# Fitting a minibinder to a Bordetella dehydrogenase domain

The starting design was a 92-residue minibinder with two helices laid against its target, a 6-phosphogluconate dehydrogenase NADP-binding domain-containing protein from Bordetella. The structures and binding changes described here are a computer model's predictions, not laboratory observations.

Target sequence: MSALRPFQAPDGFLVAHGVSVIGLDEAGCAAARQVAASRPDLPLTVYDRDGARCEAFRGLATLALSVEEALRESDVIVLALRDGHEVDRTLARYSDGAVNADLAGKLVIDLHPLDAQWAQRLAHALRSAGAGYATPAPDPAGWLALIGRPGA

Starting binder: SEEEELRRLQLLIIEARAESIRELAEEYERLEDDPDVSPEELQALQDFIESRAEALYRFVKRNLGGGGDAFVDVVVNFLIDVLIPHAKYLFV

On binder helix 1, Leu6, Leu9 and Gln10 met the target loop holding Gly59 and Leu60, while Ala16 and Arg17 sat against the loop around Pro40. Helix 2 ran from Leu45, on target Phe7, through Phe48 and Arg52, near target Ala16, to a salt bridge between binder Arg58 and target Glu73. Binder Phe59 and Asn63 then returned to the Gly59–Leu60 loop.

## Around the target's Gly59 and Leu60

The Leu9→Val mutant was predicted to grip the target just as tightly as the starting design. The shorter side chain still reached target Leu60, although binder Leu6 slipped off target Gly59. Either hydrophobic residue seemed adequate, and leucine stayed.

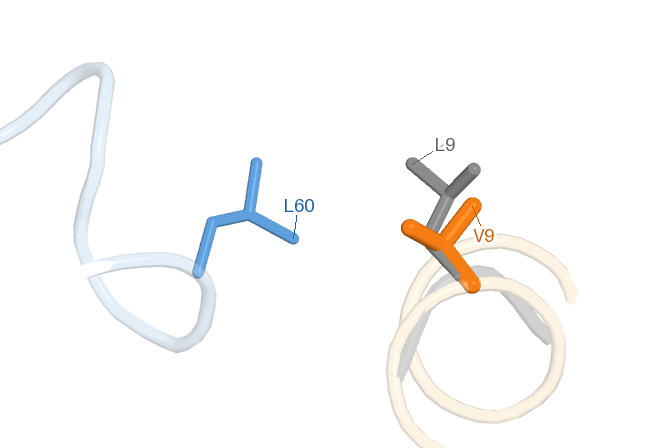
Leu9→Val beside target Leu60, with the old side chain in gray, the new one in orange and the target in blue. These views use one predicted model apiece and draw its polar contacts as dashes; the text counts only contacts that most of the models share.

Given Phe59→Tyr, the binder was expected to fall short of the starting design. Phenylalanine had rested on target Leu60, whereas tyrosine hydrogen-bonded to the backbone of target Gly59, and binder Ala55 lost touch with target Pro43. The new polar contact apparently did not repay the lost hydrophobic packing.

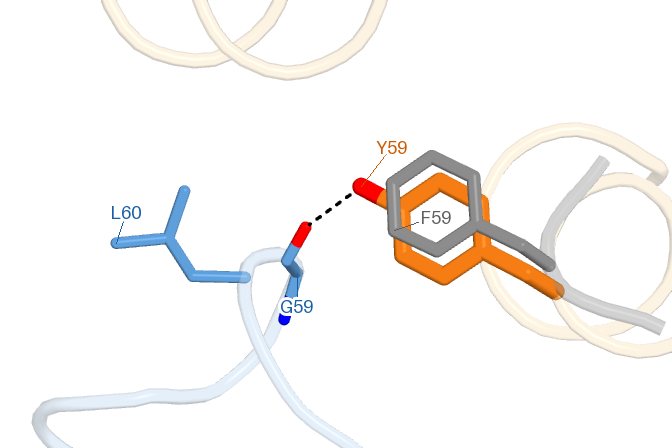
Phe59→Tyr with target Gly59 and Leu60.

The Ile13→Gly mutant's modelled binding was far weaker. Isoleucine had only grazed target Pro40 and Leu60, yet without it the binder shifted, pulling Phe48 off target His17 and Asn63 off target Gly59. Glycine leaves a gap and tends to loosen helices, so Ile13 may have helped seat the whole binder.

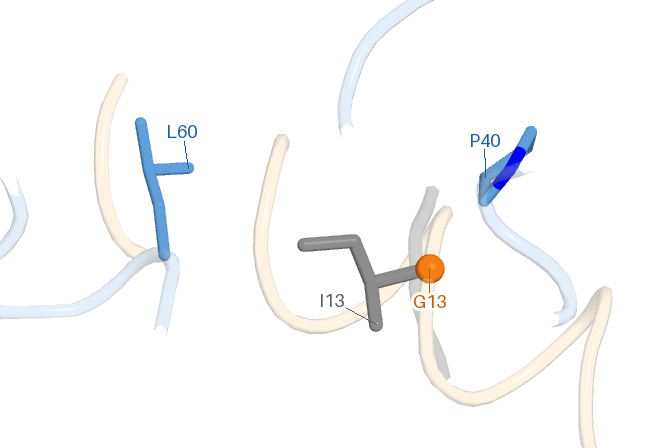
Ile13→Gly with target Pro40 and Leu60.

Against the starting design, Asn63→Phe lost on predicted affinity. The ring lay on target Gly59 as asparagine had, but binder Leu6 left that glycine and binder Arg62 lost its hydrogen bond to target Thr62. The added bulk probably crowded this edge.

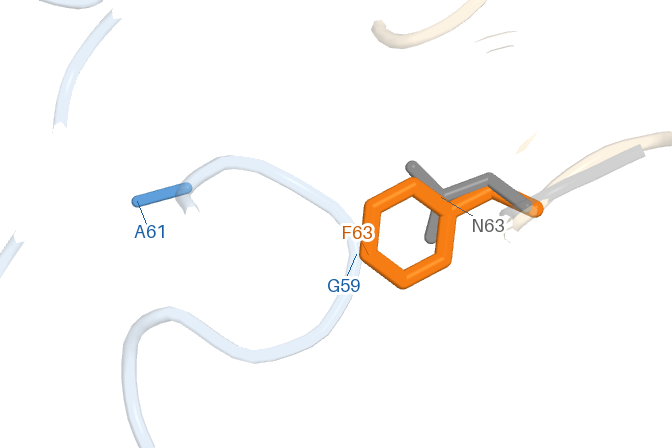
Asn63→Phe with target Gly59 and Ala61.

## Along the target's Pro40 loop

For Ala16→Leu/Asn63→Gly, computed binding was far lower. The original residues had touched target Pro40 and Gly59, respectively, but the mutant could not be placed reliably on the target. Leucine may have overfilled a close fit, or glycine may have weakened helix 2. Their effects could not be separated.

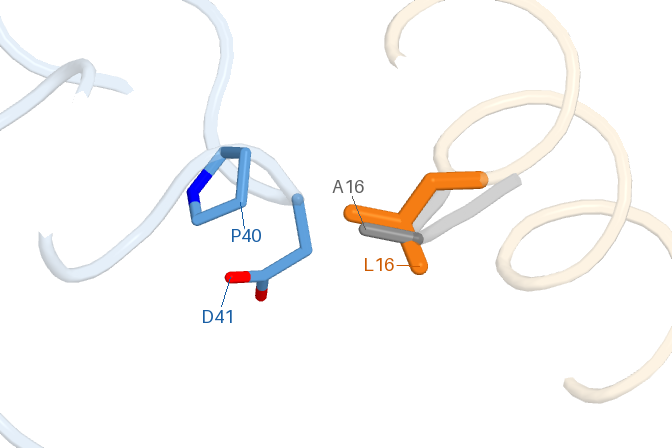
Ala16→Leu with target Pro40 and Asp41.

Carrying Leu12→Ile, the design was predicted to be a stronger binder. Leucine had made no lasting target contact, while isoleucine settled against target Pro40, and binder Phe59 gained a contact with target Gly59. Binder Arg52 also no longer sat close to the similarly charged target Arg39. Branching nearer the backbone may have presented a better hydrophobic surface to the proline ring. This became the best design so far.

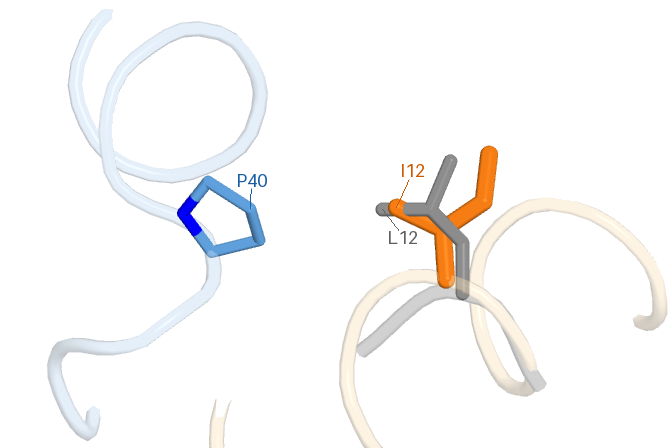
Leu12→Ile next to target Pro40.

## Helix 2 and its neighbors

The Glu41→Met form was predicted to hold the target about as tightly as the best design so far. Glutamate had just brushed target Phe7, and methionine found no regular partner, so its hydrophobic side chain seemingly went unused. The swap was not kept.

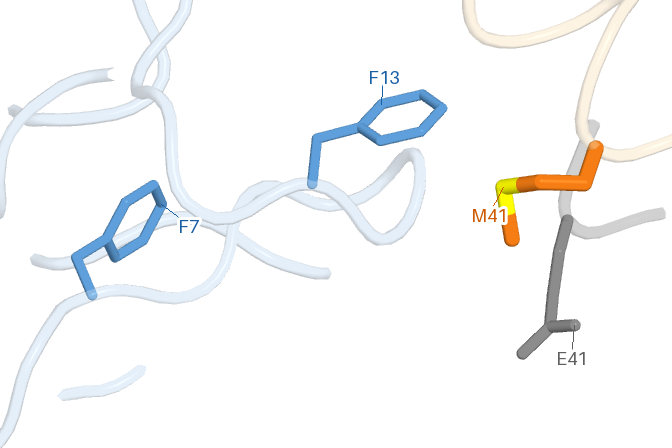
Glu41→Met with target Phe7 and Phe13.

With Leu6→Ala/Ser51→Leu, the mutant was expected to fall far behind the best design so far. Leu6 had covered target Gly59 and Leu60, and Ser51 had skimmed target Leu4 and His17. After the swaps, no dependable bound arrangement emerged. Lost packing at position 6, crowding at 51, or both could have been responsible.

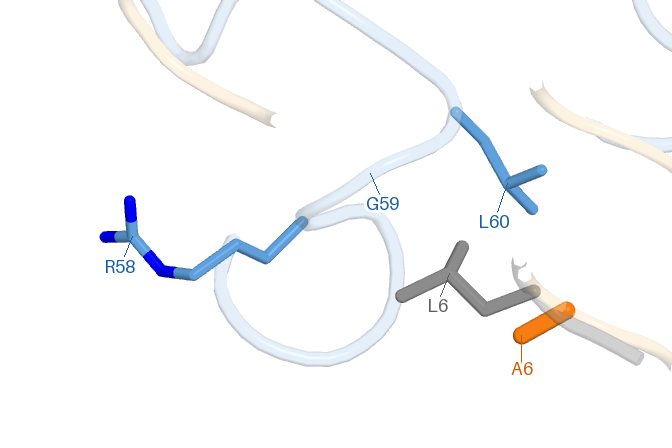
Leu6→Ala with target Arg58, Gly59 and Leu60.

In the model, Phe48→Val/Ala55→Gln outperformed the best design so far. Phenylalanine had spanned target Val15, Ala16 and His17, and valine touched only the histidine. Glutamine kept alanine's contact with target Pro43 and added a hydrogen bond to the His17 backbone. Binder Ser51 now packed against and hydrogen-bonded to His17 too, and binder Leu24 reached target Pro150, though binder Arg17 lost its hydrogen bond to target Pro40.

A smaller residue at 48 may have let the helix settle where its polar groups could reach the histidine, but neither swap was tested alone. Both joined Ile12 in the best design so far.

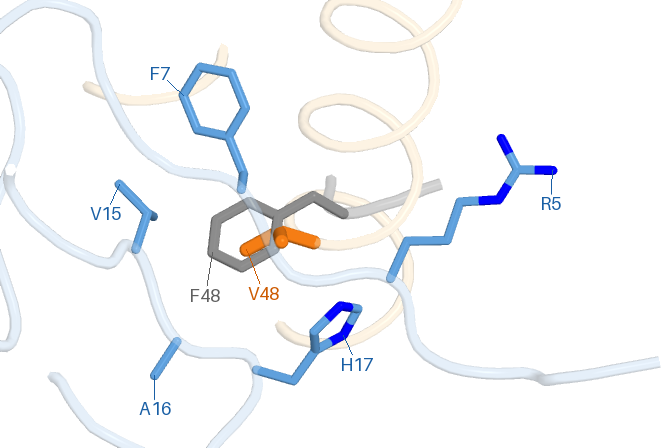
Phe48→Val with target Phe7, Val15, Ala16 and His17.

Against that design, Ile12→Phe/Arg58→Pro lost heavily on predicted affinity. Phenylalanine still lay on target Pro40, but proline gave up the salt bridge to target Glu73, and binder Gln10 lost its hydrogen bond to target Gly59. Proline disrupts helices, making it a natural suspect, although the larger ring at 12 may also have contributed.

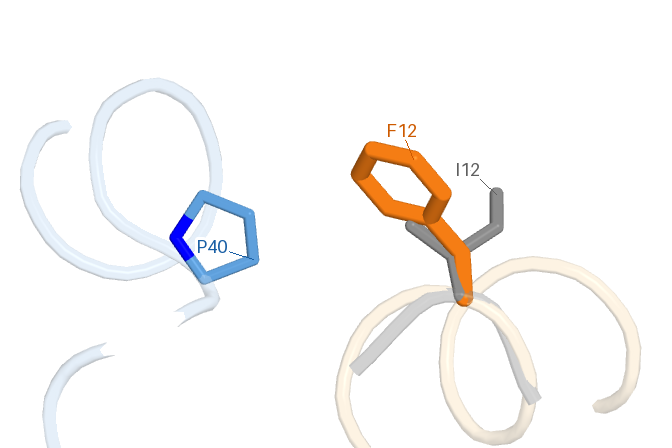
Ile12→Phe against target Pro40.

## The length of helix 1

For Glu2→Arg/Glu23→Ser, computed binding was steady. Position 2 had no stable target contact with either charge, and position 23 traded a glancing touch on target Pro150 for one on Gly151. Both seemed too peripheral to matter much, and neither swap was kept.

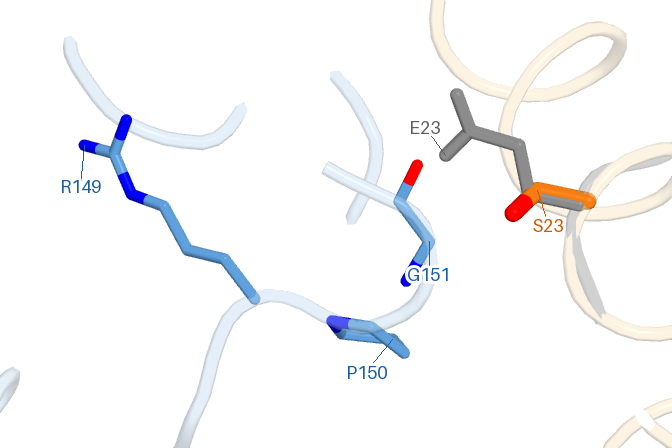
Glu23→Ser near target Arg149, Pro150 and Gly151.

Carrying Glu2→Arg alone, the binder was likewise predicted to be no different from the best design so far, and the swap was dropped. Neither side chain engaged the target. Binder Ile12 came off target Pro40 at no evident cost, a caution against crediting that one contact for its earlier gain.

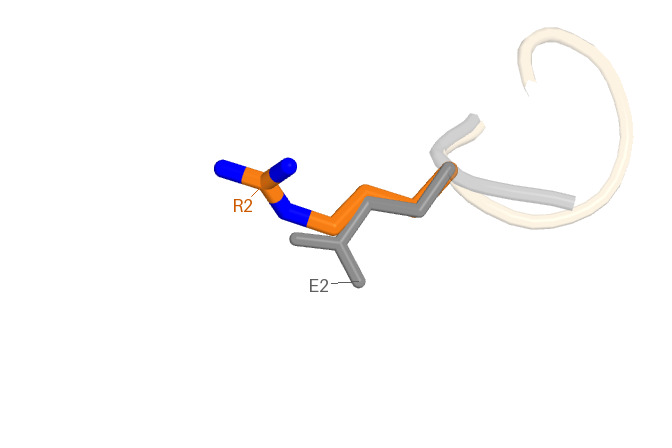
Glu2→Arg, with no target residue close enough to be drawn.

The Arg17→Asn mutant gripped the target just as tightly in the model. Arginine had leaned on target Asp41 and Pro43. Asparagine kept the Asp41 contact and hydrogen-bonded to the Pro40 backbone, while binder Leu31 picked up target Phe7. A positive charge appeared unnecessary despite the nearby aspartate, but with nothing gained, arginine stayed.

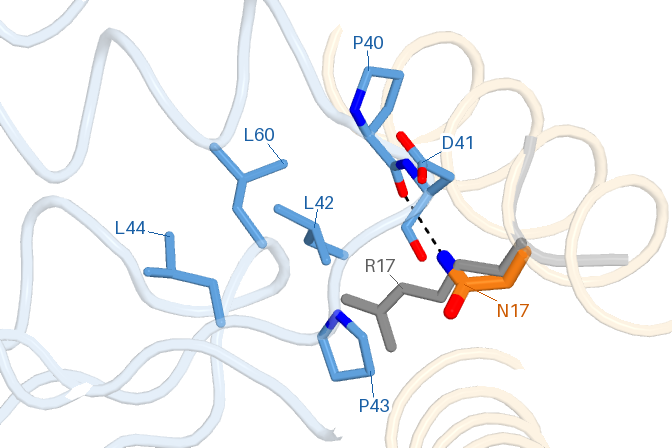
Arg17→Asn along target Pro40, Asp41, Leu42 and Pro43.

## The rim of the interface

Given Glu40→Asp/Asp47→Glu, the binder was expected to equal the best design so far, which remained in place. Both swaps preserved a negative charge and changed only its reach. Position 40 stayed clear of the target, and position 47 still only grazed target His17.

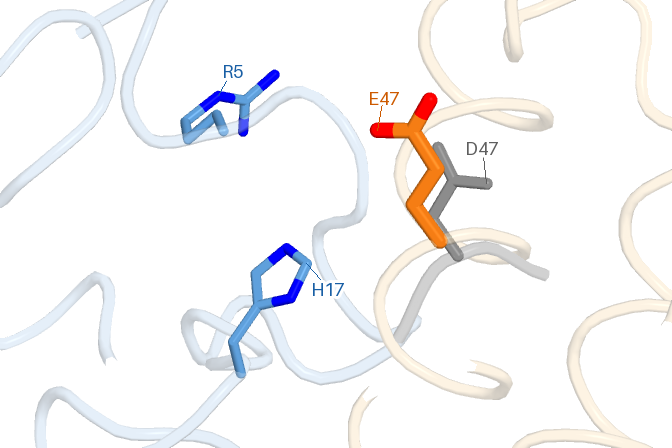
Asp47→Glu near target Arg5 and His17.

The predicted binding of Leu31→Ala/Arg58→Lys also paralleled the best design so far. Alanine gave up leucine's contact with target Pro10. Lysine kept the salt bridge to target Glu73, added another to Glu69 and touched Thr62. Elsewhere, binder Gln10 lost its hydrogen bond, and binder Ile12 and Leu24 lost their packing. Gains and losses may have cancelled, and the pair was left behind.

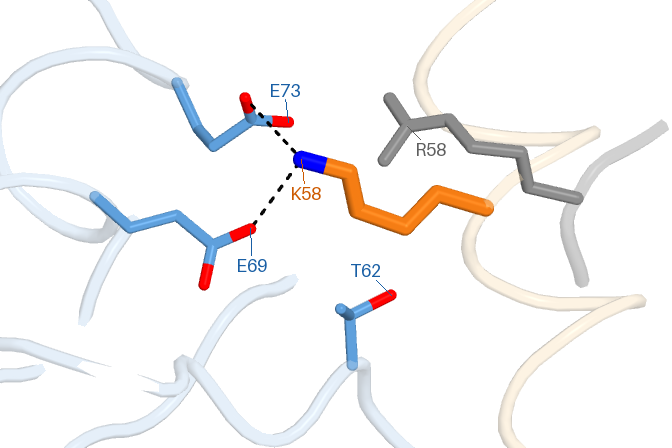
Arg58→Lys with target Thr62, Glu69 and Glu73.

Glu23→Met/Glu40→Arg tied on computed affinity and was not adopted. Methionine rested on target Gly151, where glutamate had only skimmed Pro150, and position 40 remained out of contact despite its reversed charge. Extra packing on the target's probably flexible tail seemed to be worth little.

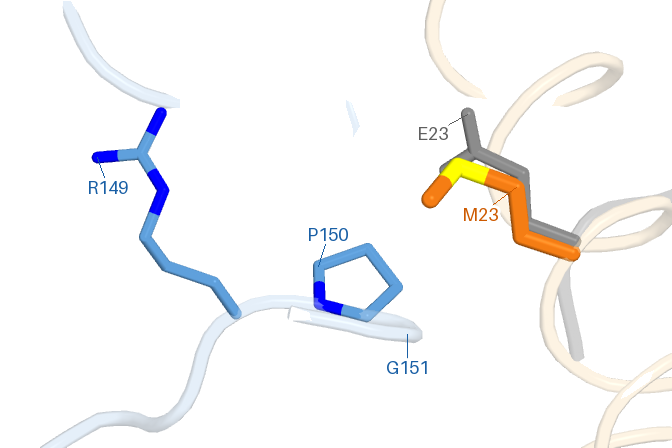
Glu23→Met beside target Arg149, Pro150 and Gly151.

## Helix 1 over the target's Leu60

For Leu6→Glu/Ile13→Val, predicted binding was lower than for the best design so far. Valine still met target Leu60, as isoleucine had, but glutamate abandoned leucine's contacts with target Gly59 and Leu60. Binder Gln10 lost its hydrogen bond and Ile12 left target Pro40, while binder Arg17 and Gln55 found new backbone hydrogen bonds. A charge plausibly suited this hydrophobic patch poorly, though the shorter valine may have shared the blame.

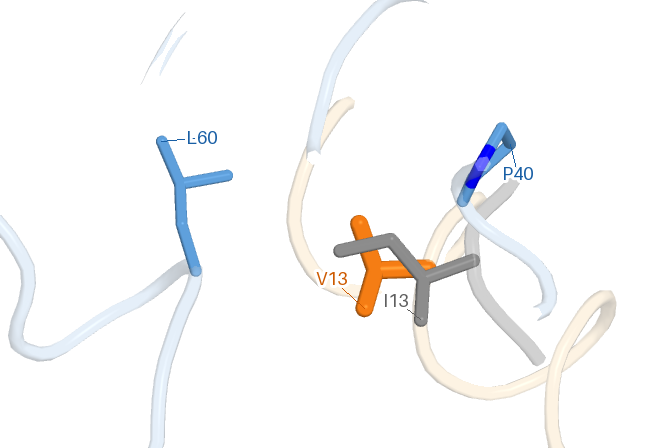
Ile13→Val with target Pro40 and Leu60.

## What this target wants

The best design overall carried Leu12→Ile/Phe48→Val/Ala55→Gln. It was predicted to bind far better than the starting design, with a confidently modelled interface.

Final binder: SEEEELRRLQLIIIEARAESIRELAEEYERLEDDPDVSPEELQALQDVIESRAEQLYRFVKRNLGGGGDAFVDVVVNFLIDVLIPHAKYLFV

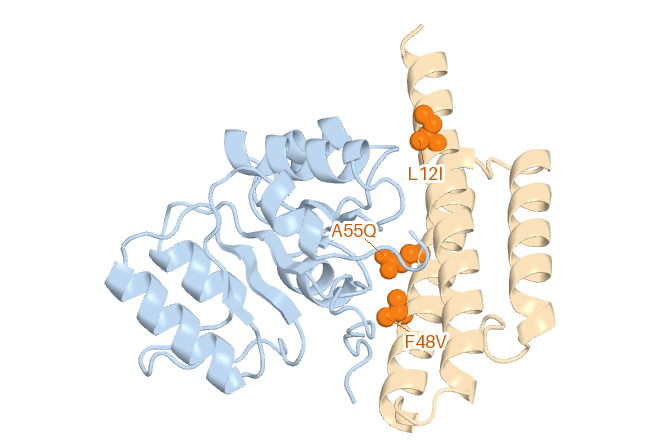
The final complex, with the target in pale blue, the binder in pale orange and the side chains that differ from the start as orange spheres.

The predictions favor a hydrophobic cover for target Gly59 and Leu60, built from binder Leu6, leucine or valine at 9, Ile13 and Phe59. Binder Gln10 supplied a hydrogen bond to this loop's backbone, and Asn63 sat at its edge. Along the target's Pro40 loop, they favor isoleucine over leucine at binder position 12, alongside the small Ala16 and either arginine or asparagine at 17.

Around target His17, the preferred combination was a compact Val48 with a polar Gln55, accompanied by hydrogen bonds from binder Ser51 and Arg52. Binder position 58 offered a positive charge to target Glu73, with arginine or lysine apparently able to serve. Positions 2, 23, 40, 41 and 47 tolerated the swaps tried and offered no gain.

The predictions argue against glycine at binder position 13, tyrosine at 59 and phenylalanine at 63. More tentatively, since these came only in pairs, they discourage alanine or glutamate at 6, valine at 13, leucine at 16 or 51, phenylalanine at 12, proline at 58 and glycine at 63.